The two chains are shown first, with residues numbered sequentially along each one, so the binder's numbers do not follow an antibody scheme.

Target, a bacterial GIY-YIG nuclease family protein: MVPCSPSVRPVRLDCVHRCCDRVFQVSDKYYVYILRAIGDPDRTYMGLTTDVDRRIAEHNSGSQMHTKRYVPWELLTYVVFSEKRKATDFEKYLKSSSGRAFMKKRLL

Starting binder, a nanobody (VHH): QVQLQESGGGLVQAGGSLRLSCAASGNTRGIEIMGWYRQAPGKEREFVAGIEGSDPYYADSVKGRFTISRDNAKNTVYLQMNSLKPEDTAVYYCAAFDEDIQEEYWGQGTQVTVSS

The two are predicted to dock like this:
């Protein structure tokens, strides 16, 4: 029996397929995400994260100065990258004037 | 591109007051939101107060004791801290957010110590 990550969960006889899949999976994906304020639909926020669900929850907890006033926020869309540089380049593009125009026409 | 400089920190007795200042310089034209976070030793940084335009907003722990205000002509935000408690001891960080390019800027921090 090939041991799965025993520090995280118990090893089972059938864990070879499930644990091996998890052990060899690429650990990080990079998400460029777009939120919209539910109470102010013209207000959007974009960001970059490795964990979209956690990051949205952080914004909606009111812990972030720039999004606190407009909670709750909903996820509109995201684009996922396996390379951080491509994700940061795309975020930078969306923050440019041409990127904002693209976002409004095609993503929002 | 934006630099933030805090001042006004120091040592004060419980029940006392301090006023923090944060001056923004550089390309500030897109800075709509400014405010303050704080970080006590061994704890996560937490939001304290923000101001969007002239509209202030606060963490629950400081409502009624702290007042944020802004001088747009000087690109400066102020935090008036009254009725200080030992629990307010932290490094206070100024933050600014440019909504047009969605960039956050941070100061270097100023220490506030409230003694009993």
């Amino acid at each position: 029996m090939v041991p799965c990550s025993p520090s995280v969960r118990p090893v089972r006889l059938d864990c070879v397929h499930r644990c091996c899949d998890r052990v060899f999976q690429v650990s990080d994906k990079y998400y460029v995400y777009i939120l919209r304020a539910i109470g102010d639909p013209d207000r959007t926020y974009m960001g970059l994260t490795t964990d979209v669900d956690r990051r949205i929850a952080e914004h909606n907890s009111g812990s972030q100065m720039h999004t606190k006033r407009y909670v709750p926020w909903e996820l509109l869309t995201y684009v996922v990258f396996s390379e951080k540089r491509k994700a940061t380049d795309f975020e930078k593009y969306l923050k440019s004037s041409s990127g904002r125009a693209f976002m409004k026409k095609r993503l929002l | 591109q934006v630099q933030l400089q805090e001042s006004g920190g120091g040592l004060v007795q419980a029940g006392g007051s301090l006023r923090l200042s944060c001056a923004a310089s550089g390309n500030t034209r897109g800075i709509e939101i400014m405010g303050w976070y704080r970080q006590a030793p061994g704890k996560e940084r937490e939001f304290v107060a923000g101001i969007e335009g002239s509209d202030p907003y606060y963490a629950d722990s400081v409502k009624g004791r702290f007042t944020i205000s802004r001088d747009n002509a000087k690109n400066t935000v102020y935090l008036q801290m009254n009725s200080l408690k030992p629990e307010d001891t932290a490094v206070y960080y100024c933050a600014a957010f440019d909504e047009d390019i969605q960039e956050e800027y941070w100061g270097q921090g100023t220490q506030v110590t409230v003694s009993s």

No laboratory assay stands behind this walk-through: the structures and the effects on binding are all predicted by a model.

The site on the target has two parts. One is a loop that includes M65, H66, K68, R69 and Y70. The other combines strand residues R43, Y45 and M46 with helix residues K95 and R100. The surface is rich in positive charge, but M65, Y45 and M46 also offer greasy or aromatic patches.

In the starting model, the binder covers the loop mainly with CDR1, CDR2 and two framework residues. I33, Y37, F47 and Y57 gather around M65, and Y37 and Y57 also hydrogen-bond to its backbone. E52 forms salt bridges with R43 and R69 and a hydrogen bond with Y70, while D55 forms a salt bridge with R69. CDR3 reaches the strand and helix: F97 rests against Y45 and H66, and Q102 touches Y45 and K95.

Each mutant below is compared with the running best, which is the starting binder at first. An edit is carried forward only when the mutant is predicted to improve on it.

## Mutant 1: Q102W

If this binder is edited by Q102W, it is predicted to bind the target more strongly, and W102 is carried forward. Position 102 is in CDR3, facing the strand and helix. Q102 touches the target's Y45 and K95, with hydrogen bonds to M46 and K95. W102 gives up those hydrogen bonds but gains one to the backbone of T44, and it spreads over Y45, M46, R100 and M103. The binder's D100 also loses its backbone hydrogen bond to R100. The likely reason for the gain is that a large aromatic side chain covers more of this mixed surface than glutamine can.

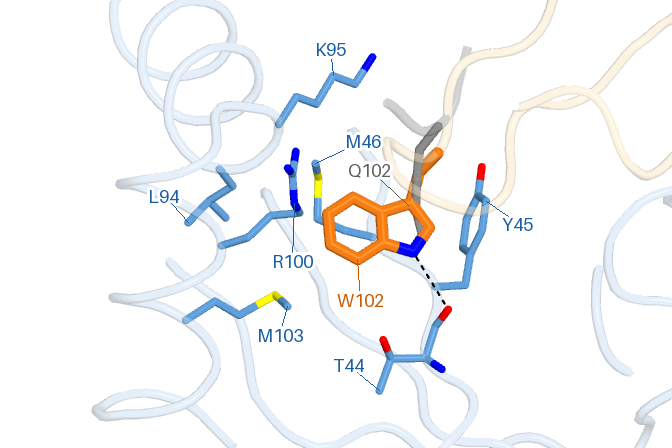
Q102W beside the target's T44, Y45, M46, L94, K95, R100 and M103, with the old side chain in gray, the new one in orange and the target's residues in blue. Each close-up shows one of several predicted models, with close polar atoms joined by dashes; the description keeps to bonds found in a majority of the models.

## Mutant 2: D55T/A95G

D55T/A95G is expected to weaken binding severely, so the running best stays as it was. D55, in CDR2, holds the target's R69 through a salt bridge; T55 still touches R69 but has no charge to pair with it. A95, at the start of CDR3, rests against the target's M65, and G95 all but loses that contact. Both replacements give something up, either a charge pair or a small nonpolar contact, and the pair alone cannot show which matters more.

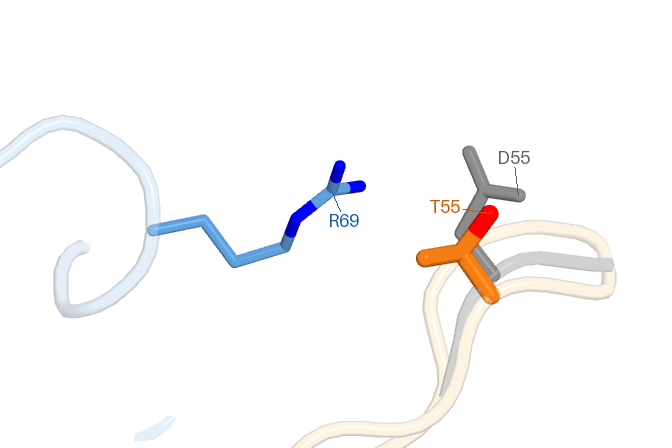
D55T beside the target's R69.

## Mutant 3: G35N/G50D

Per the run, G35N/G50D appears to compromise binding badly, and neither replacement is kept. G35 is in CDR1 and G50 in CDR2, and each makes only slight contact with the target's M65. The model cannot place the altered complex with confidence, so there are no new contacts to interpret. One plausible reading is that both replacements put polar bulk where glycine has no side chain at all, close to a nonpolar methionine. The two effects cannot be separated here.

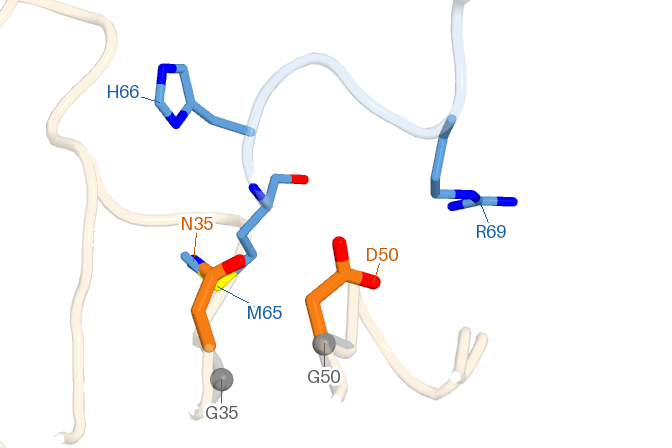
G35N and G50D near the target's M65, H66 and R69, with the mutant laid onto the earlier design's pose.

## Mutant 4: W102I

Computed binding of the target after W102I deteriorates clearly, so W102 stays. This replacement returns to the CDR3 position changed in the first mutant. W102 hydrogen-bonds to the backbone of T44 and covers Y45, M46, R100 and M103. I102 keeps Y45 and picks up K95, including a hydrogen bond from its own backbone, but loses the rest. Isoleucine is greasy but smaller and not aromatic, so the loss probably reflects reduced coverage along with the missing side-chain hydrogen bond.

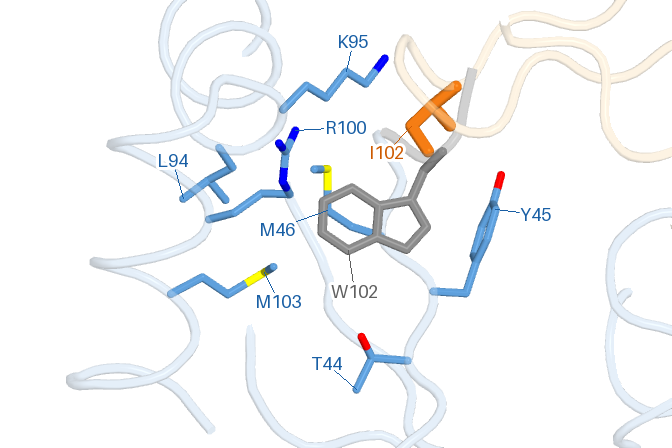
W102I beside the target's T44, Y45, M46, L94, K95, R100 and M103.

## Mutant 5: D55T/E99M

If this binder is edited by D55T/E99M, it is predicted to bind the target more strongly, and both replacements join W102 in the running best. In CDR2, T55 again keeps contact with the target's R69 without the salt bridge. In CDR3, E99 gives up a salt bridge with R43, and M99 settles against Y45 and H66 instead. Nearby, F97 shifts from Y45 to M65, and I101 now touches R100. Methionine's nonpolar side chain plausibly suits the aromatic faces of Y45 and H66, but since the two replacements arrive together, neither can be given the credit.

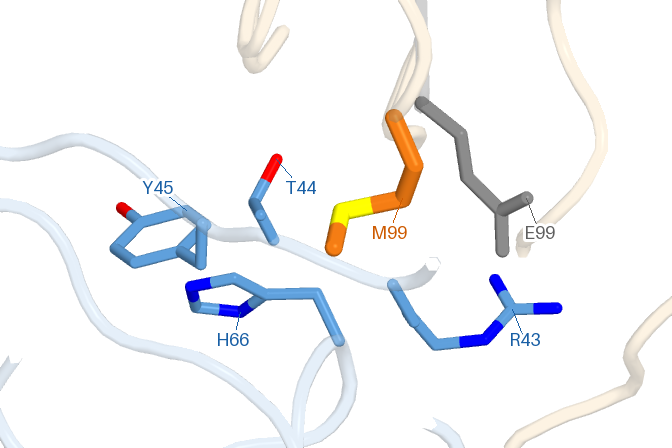
E99M beside the target's R43, T44, Y45 and H66.

## Mutant 6: I101R/E103L

I101R/E103L is expected to weaken binding, and the running best is unchanged. Both positions are in CDR3, facing the target's helix residues. I101 rests against R100; R101 still does, but now sets one positive charge close to another. E103 touches K95 and forms a salt bridge with it, whereas L103 keeps the touch and loses the charge pair. Both changes run against the charge of this surface, which probably explains the result, though their shares remain unknown.

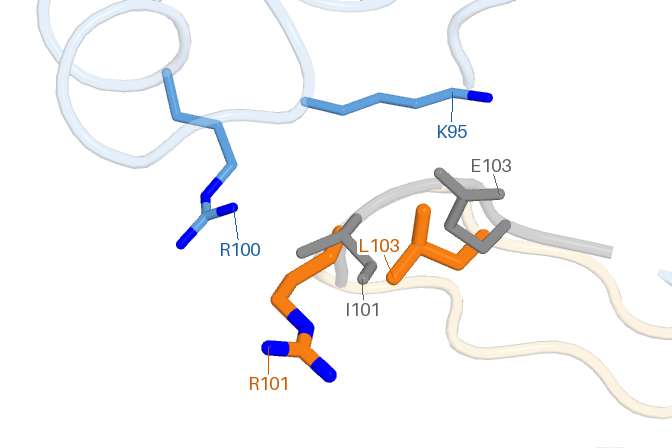
I101R and E103L beside the target's K95 and R100.

## Mutant 7: Y57W

Per the run, Y57W appears to compromise binding badly, so Y57 stays. This CDR2 tyrosine lies over the target's loop, touching M65, K68 and R69 and hydrogen-bonding to the backbone of M65. With tryptophan there, the model finds no placement it trusts, so the fate of those contacts is unknown. Tryptophan is also aromatic but bulkier, and a spot that fits tyrosine may not have room for it. That remains an inference from size.

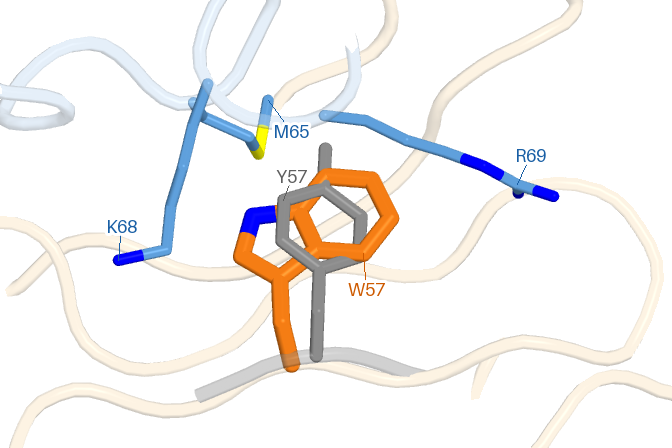
Y57W near the target's M65, K68 and R69.

## Mutant 8: E52Y/Y58W

Computed binding of the target after E52Y/Y58W deteriorates sharply, and neither replacement is kept. E52, in CDR2, pairs with the target's R69 through a salt bridge and both touches and hydrogen-bonds to Y70. Y52 keeps a hydrogen bond to Y70 and lies against R69, but it carries no negative charge. Position 58 makes only marginal contact with K68 before and after. Elsewhere, Y57 loses its contact with R69, while D100 gains a salt bridge with R43. The missing charge at 52 is the most visible loss, though the pair does not isolate it.

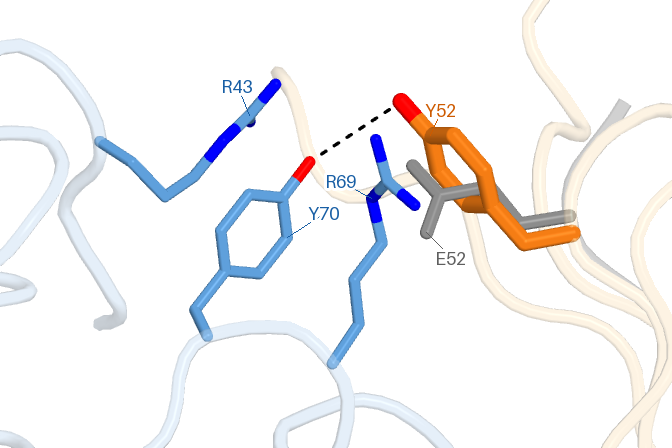
E52Y beside the target's R43, R69 and Y70.

## Mutant 9: G35A/F97Q

If this binder is edited by G35A/F97Q, it is predicted to bind the target far less strongly, so G35 and F97 remain. G35 in CDR1 barely meets the target's M65, while F97 in CDR3 lies against both M65 and H66. The model offers no reliable placement for the mutant, so its contacts cannot be compared. Glutamine is polar and lacks the aromatic ring that F97 offers M65 and H66, which may explain part of the loss. The added methyl group at 35 may contribute too.

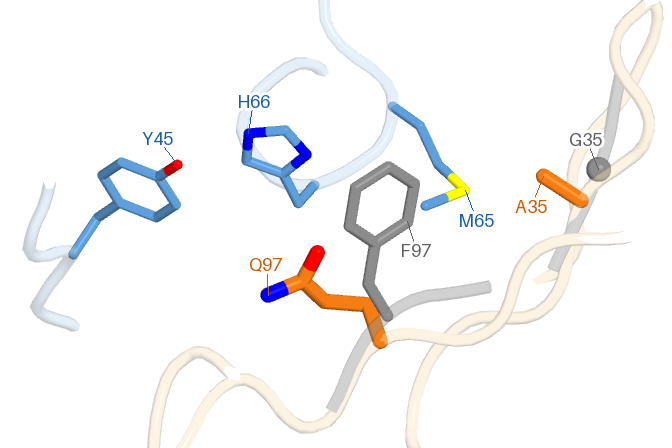
G35A and F97Q near the target's Y45, M65 and H66.

## Mutant 10: E52L

E52L is expected to weaken binding severely, and E52 is retained. This time the CDR2 position changes alone. E52 reaches the target's R69 with a salt bridge and Y70 with a hydrogen bond, and leucine can form neither with its side chain. The model has no trustworthy placement for the mutant, so any replacement contacts are unknown. The simplest inference is that a greasy side chain is a poor substitute for a negative one beside an arginine.

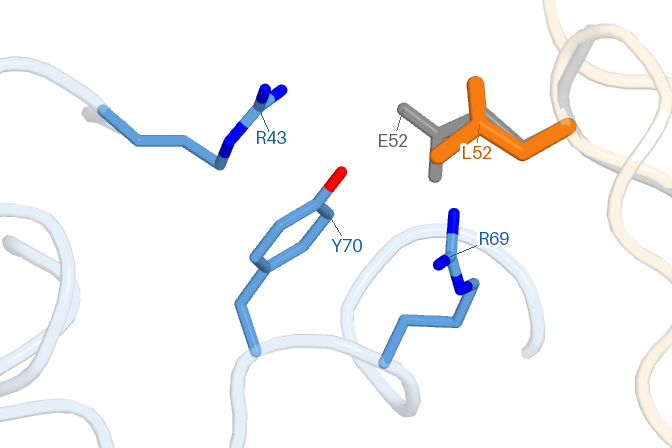
E52L near the target's R43, R69 and Y70, with the mutant laid onto the earlier design's pose.

## Mutant 11: G50L

Per the run, G50L appears to compromise binding badly, so the glycine stays. G50 is in CDR2 and makes only slight contact with the target's M65. Here too the model cannot settle the complex with confidence. Leucine is nonpolar, so a clash of polarity with M65 is not an obvious explanation. Its size is a better candidate: this position may simply have no room for a side chain that large.

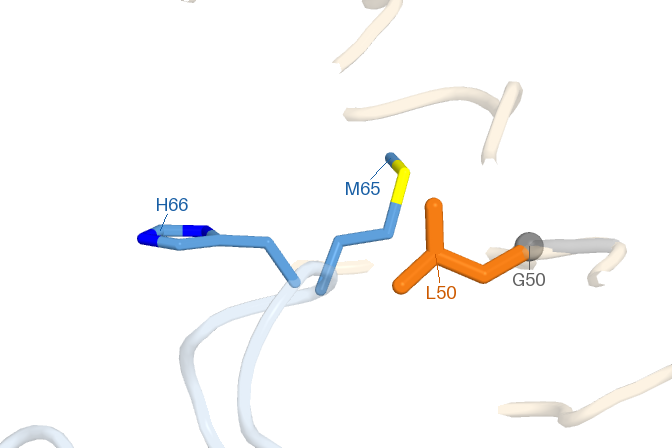
G50L near the target's M65 and H66, with the mutant laid onto the earlier design's pose.

## Mutant 12: E52L/T55Y

Computed binding of the target after E52L/T55Y deteriorates sharply, and the running best holds. Both positions are in CDR2. This time the contacts can be read: L52 still touches the target's R69 and Y70 but lacks the salt bridge and hydrogen bond of E52, while Y55 rests on R69 much as T55 does. The binder's E32 and D100 each gain a salt bridge with R43. Those new charge pairs evidently do not make up for the overall loss, which fits the idea that E52's polar contacts matter.

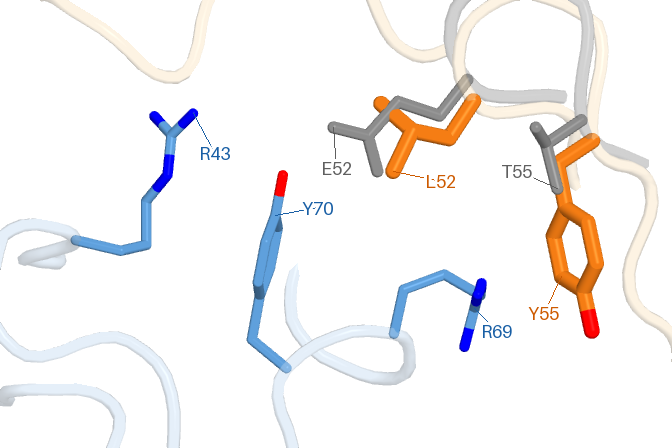
E52L and T55Y beside the target's R43, R69 and Y70.

## Mutant 13: I33L/T55S

If this binder is edited by I33L/T55S, it is predicted to bind the target less strongly, so neither change is carried forward. In CDR1, L33 touches the target's M65 and H66 just as I33 does. In CDR2, S55 nearly loses the contact with R69 that T55 makes. CDR3 also shifts: F97 trades M65 for Y45, and M99 trades Y45 and H66 for R43. Serine is smaller than threonine, which may account for the thinner contact at R69, but the contacts do not say which replacement drives the result.

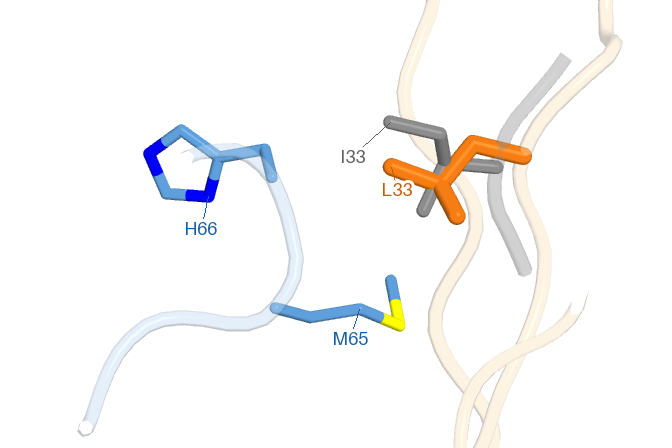
I33L beside the target's M65 and H66.

## Mutant 14: G35T

G35T is expected to weaken binding severely, and G35 stays. Only the CDR1 glycine changes here. It makes little contact with the target's M65, so there is no strong interaction to lose. The model cannot place the mutant reliably, and the contacts alone do not explain so large an effect. Threonine adds a branched side chain where there was none, so crowding is a reasonable inference.

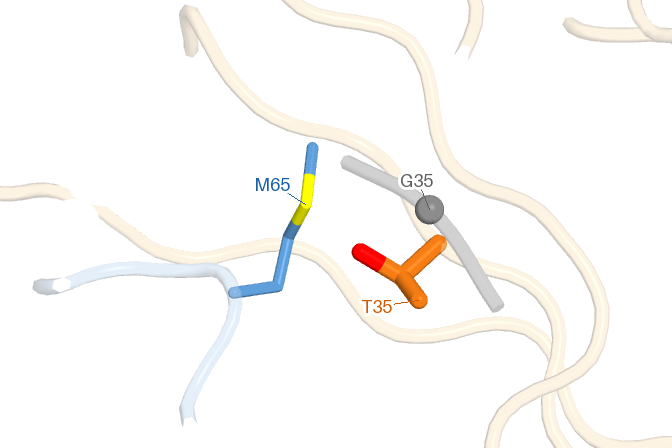
G35T near the target's M65.

## Mutant 15: T55D/W102E

Per the run, T55D/W102E appears to compromise binding badly, and both replacements are dropped. T55D restores the starting residue in CDR2, where T55 now touches the target's R69. W102E removes the CDR3 tryptophan that covers Y45, M46, R100 and M103. No dependable placement emerges for the mutant. Glutamate could in principle suit the nearby positive charges, but it lacks the broad aromatic surface of tryptophan, and that is the likelier source of the loss. The pairing leaves this unproven.

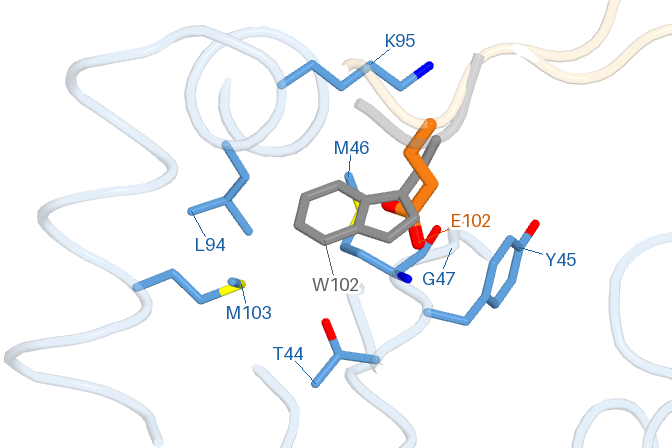
W102E near the target's T44, Y45, M46, G47, L94, K95 and M103, with the mutant laid onto the earlier design's pose.

## Mutant 16: Y57F

Computed binding of the target after Y57F deteriorates clearly, so the tyrosine is kept. This is a clean comparison in CDR2. F57 still lies against the target's M65, K68 and R69, exactly as Y57 does, but the hydrogen bond to the backbone of M65 is gone. Phenylalanine is tyrosine without the hydroxyl group, so the lost hydrogen bond is the natural explanation.

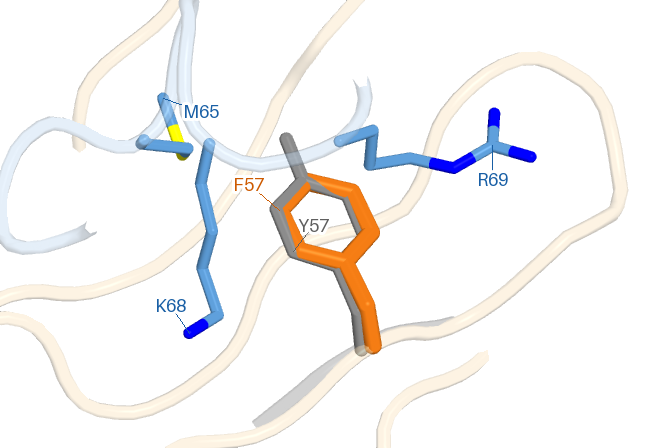
Y57F beside the target's M65, K68 and R69.

## Mutant 17: E52D/W102Q

If this binder is edited by E52D/W102Q, it is predicted to bind the target far less strongly, and E52 and W102 both remain. In CDR2, D52 keeps its negative charge and its hydrogen bond to the target's Y70, yet loses the salt bridge with R69. In CDR3, Q102 touches Y45, M46 and K95 but gives up R100 and M103. F97 also leaves M65, and M99 leaves Y45 and H66, while E32 gains a salt bridge with R43. Aspartate is shorter than glutamate and glutamine smaller than tryptophan, so reduced reach probably hurts at both sites.

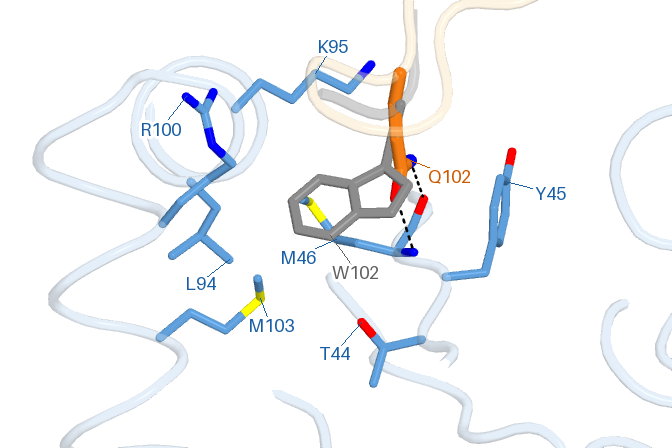
W102Q beside the target's T44, Y45, M46, L94, K95, R100 and M103.

## Mutant 18: G35E

G35E is expected to weaken binding severely, leaving the running best in place. The CDR1 glycine, only just in contact with the target's M65, becomes a larger, negatively charged residue. The model gives no trustworthy placement, so no new contact with the positively charged surface can be claimed. Bulk and charge beside a nonpolar methionine are both plausible causes.

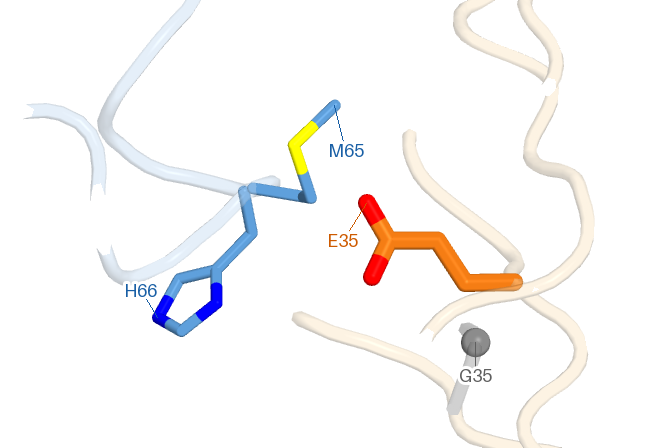
G35E near the target's M65 and H66.

## Mutant 19: G35E/D100T

Per the run, G35E/D100T appears to compromise binding badly, and neither replacement is adopted. G35E is the same CDR1 change as in the previous mutant. D100, in CDR3, makes only slight contact with the target's R100, and T100 would remove its negative charge. The complex again lacks a confident placement. Since G35E alone already carries a large predicted penalty, this mutant says little about D100T.

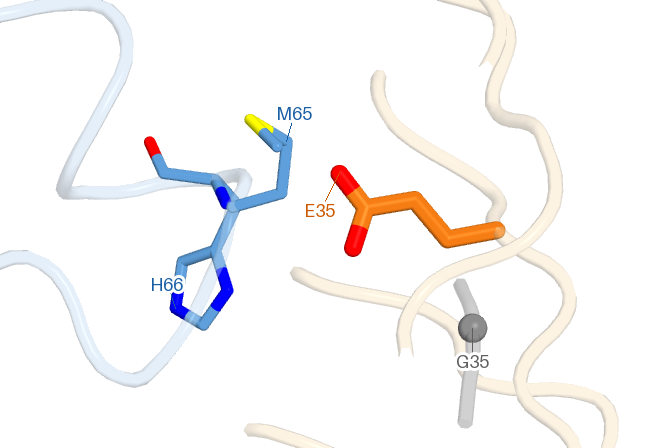
G35E near the target's M65 and H66.

## The best design

The overall best is the starting binder with D55T/E99M/Q102W, the running best since the fifth mutant. It is predicted to bind far better than the start, though the model is only moderately confident in its interface.

Final binder: QVQLQESGGGLVQAGGSLRLSCAASGNTRGIEIMGWYRQAPGKEREFVAGIEGSTPYYADSVKGRFTISRDNAKNTVYLQMNSLKPEDTAVYYCAAFDMDIWEEYWGQGTQVTVSS

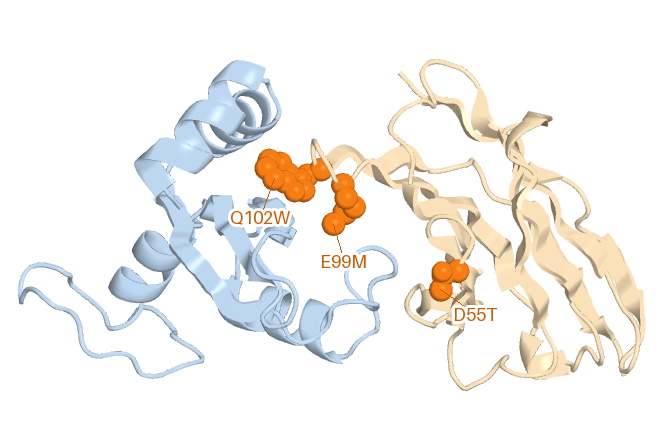
The whole complex, with the target in pale blue, the binder in pale orange and the side chains that differ from the start as orange spheres.

## What this target wants from a binder

The predictions favor a large aromatic side chain at 102, lying over Y45, M46, R100 and M103. Tryptophan outdoes glutamine and isoleucine in single changes, and the mutants carrying glutamate or glutamine there alongside another change also do worse.

On the loop, position 57 favors tyrosine, which combines an aromatic face with a hydrogen bond to M65's backbone. Phenylalanine loses that bond, and tryptophan fares worse still. Position 52 favors glutamate, with both the charge and the reach to pair with R69. Leucine alone is heavily penalized, and the mutants with tyrosine or aspartate there also fall well short.

Position 35 favors glycine: threonine and glutamate each do badly alone. Position 50 also favors glycine, since leucine alone does badly.

Other lessons are more tentative. M99 and T55 improve the prediction together, so their shares are unknown. An aromatic residue at 97, a nonpolar one at 101 and a negative one at 103 fit their surroundings, but each was tested only alongside another change.

Charge needs care. A positive residue near R100 looks unwise, yet more salt bridges are not automatically better: the best design gives up those from D55 and E99, and new ones to R43 do not rescue weaker mutants. The predictions favor keeping E52's salt bridge, building nonpolar and aromatic contact around it, and leaving the tight glycine positions alone.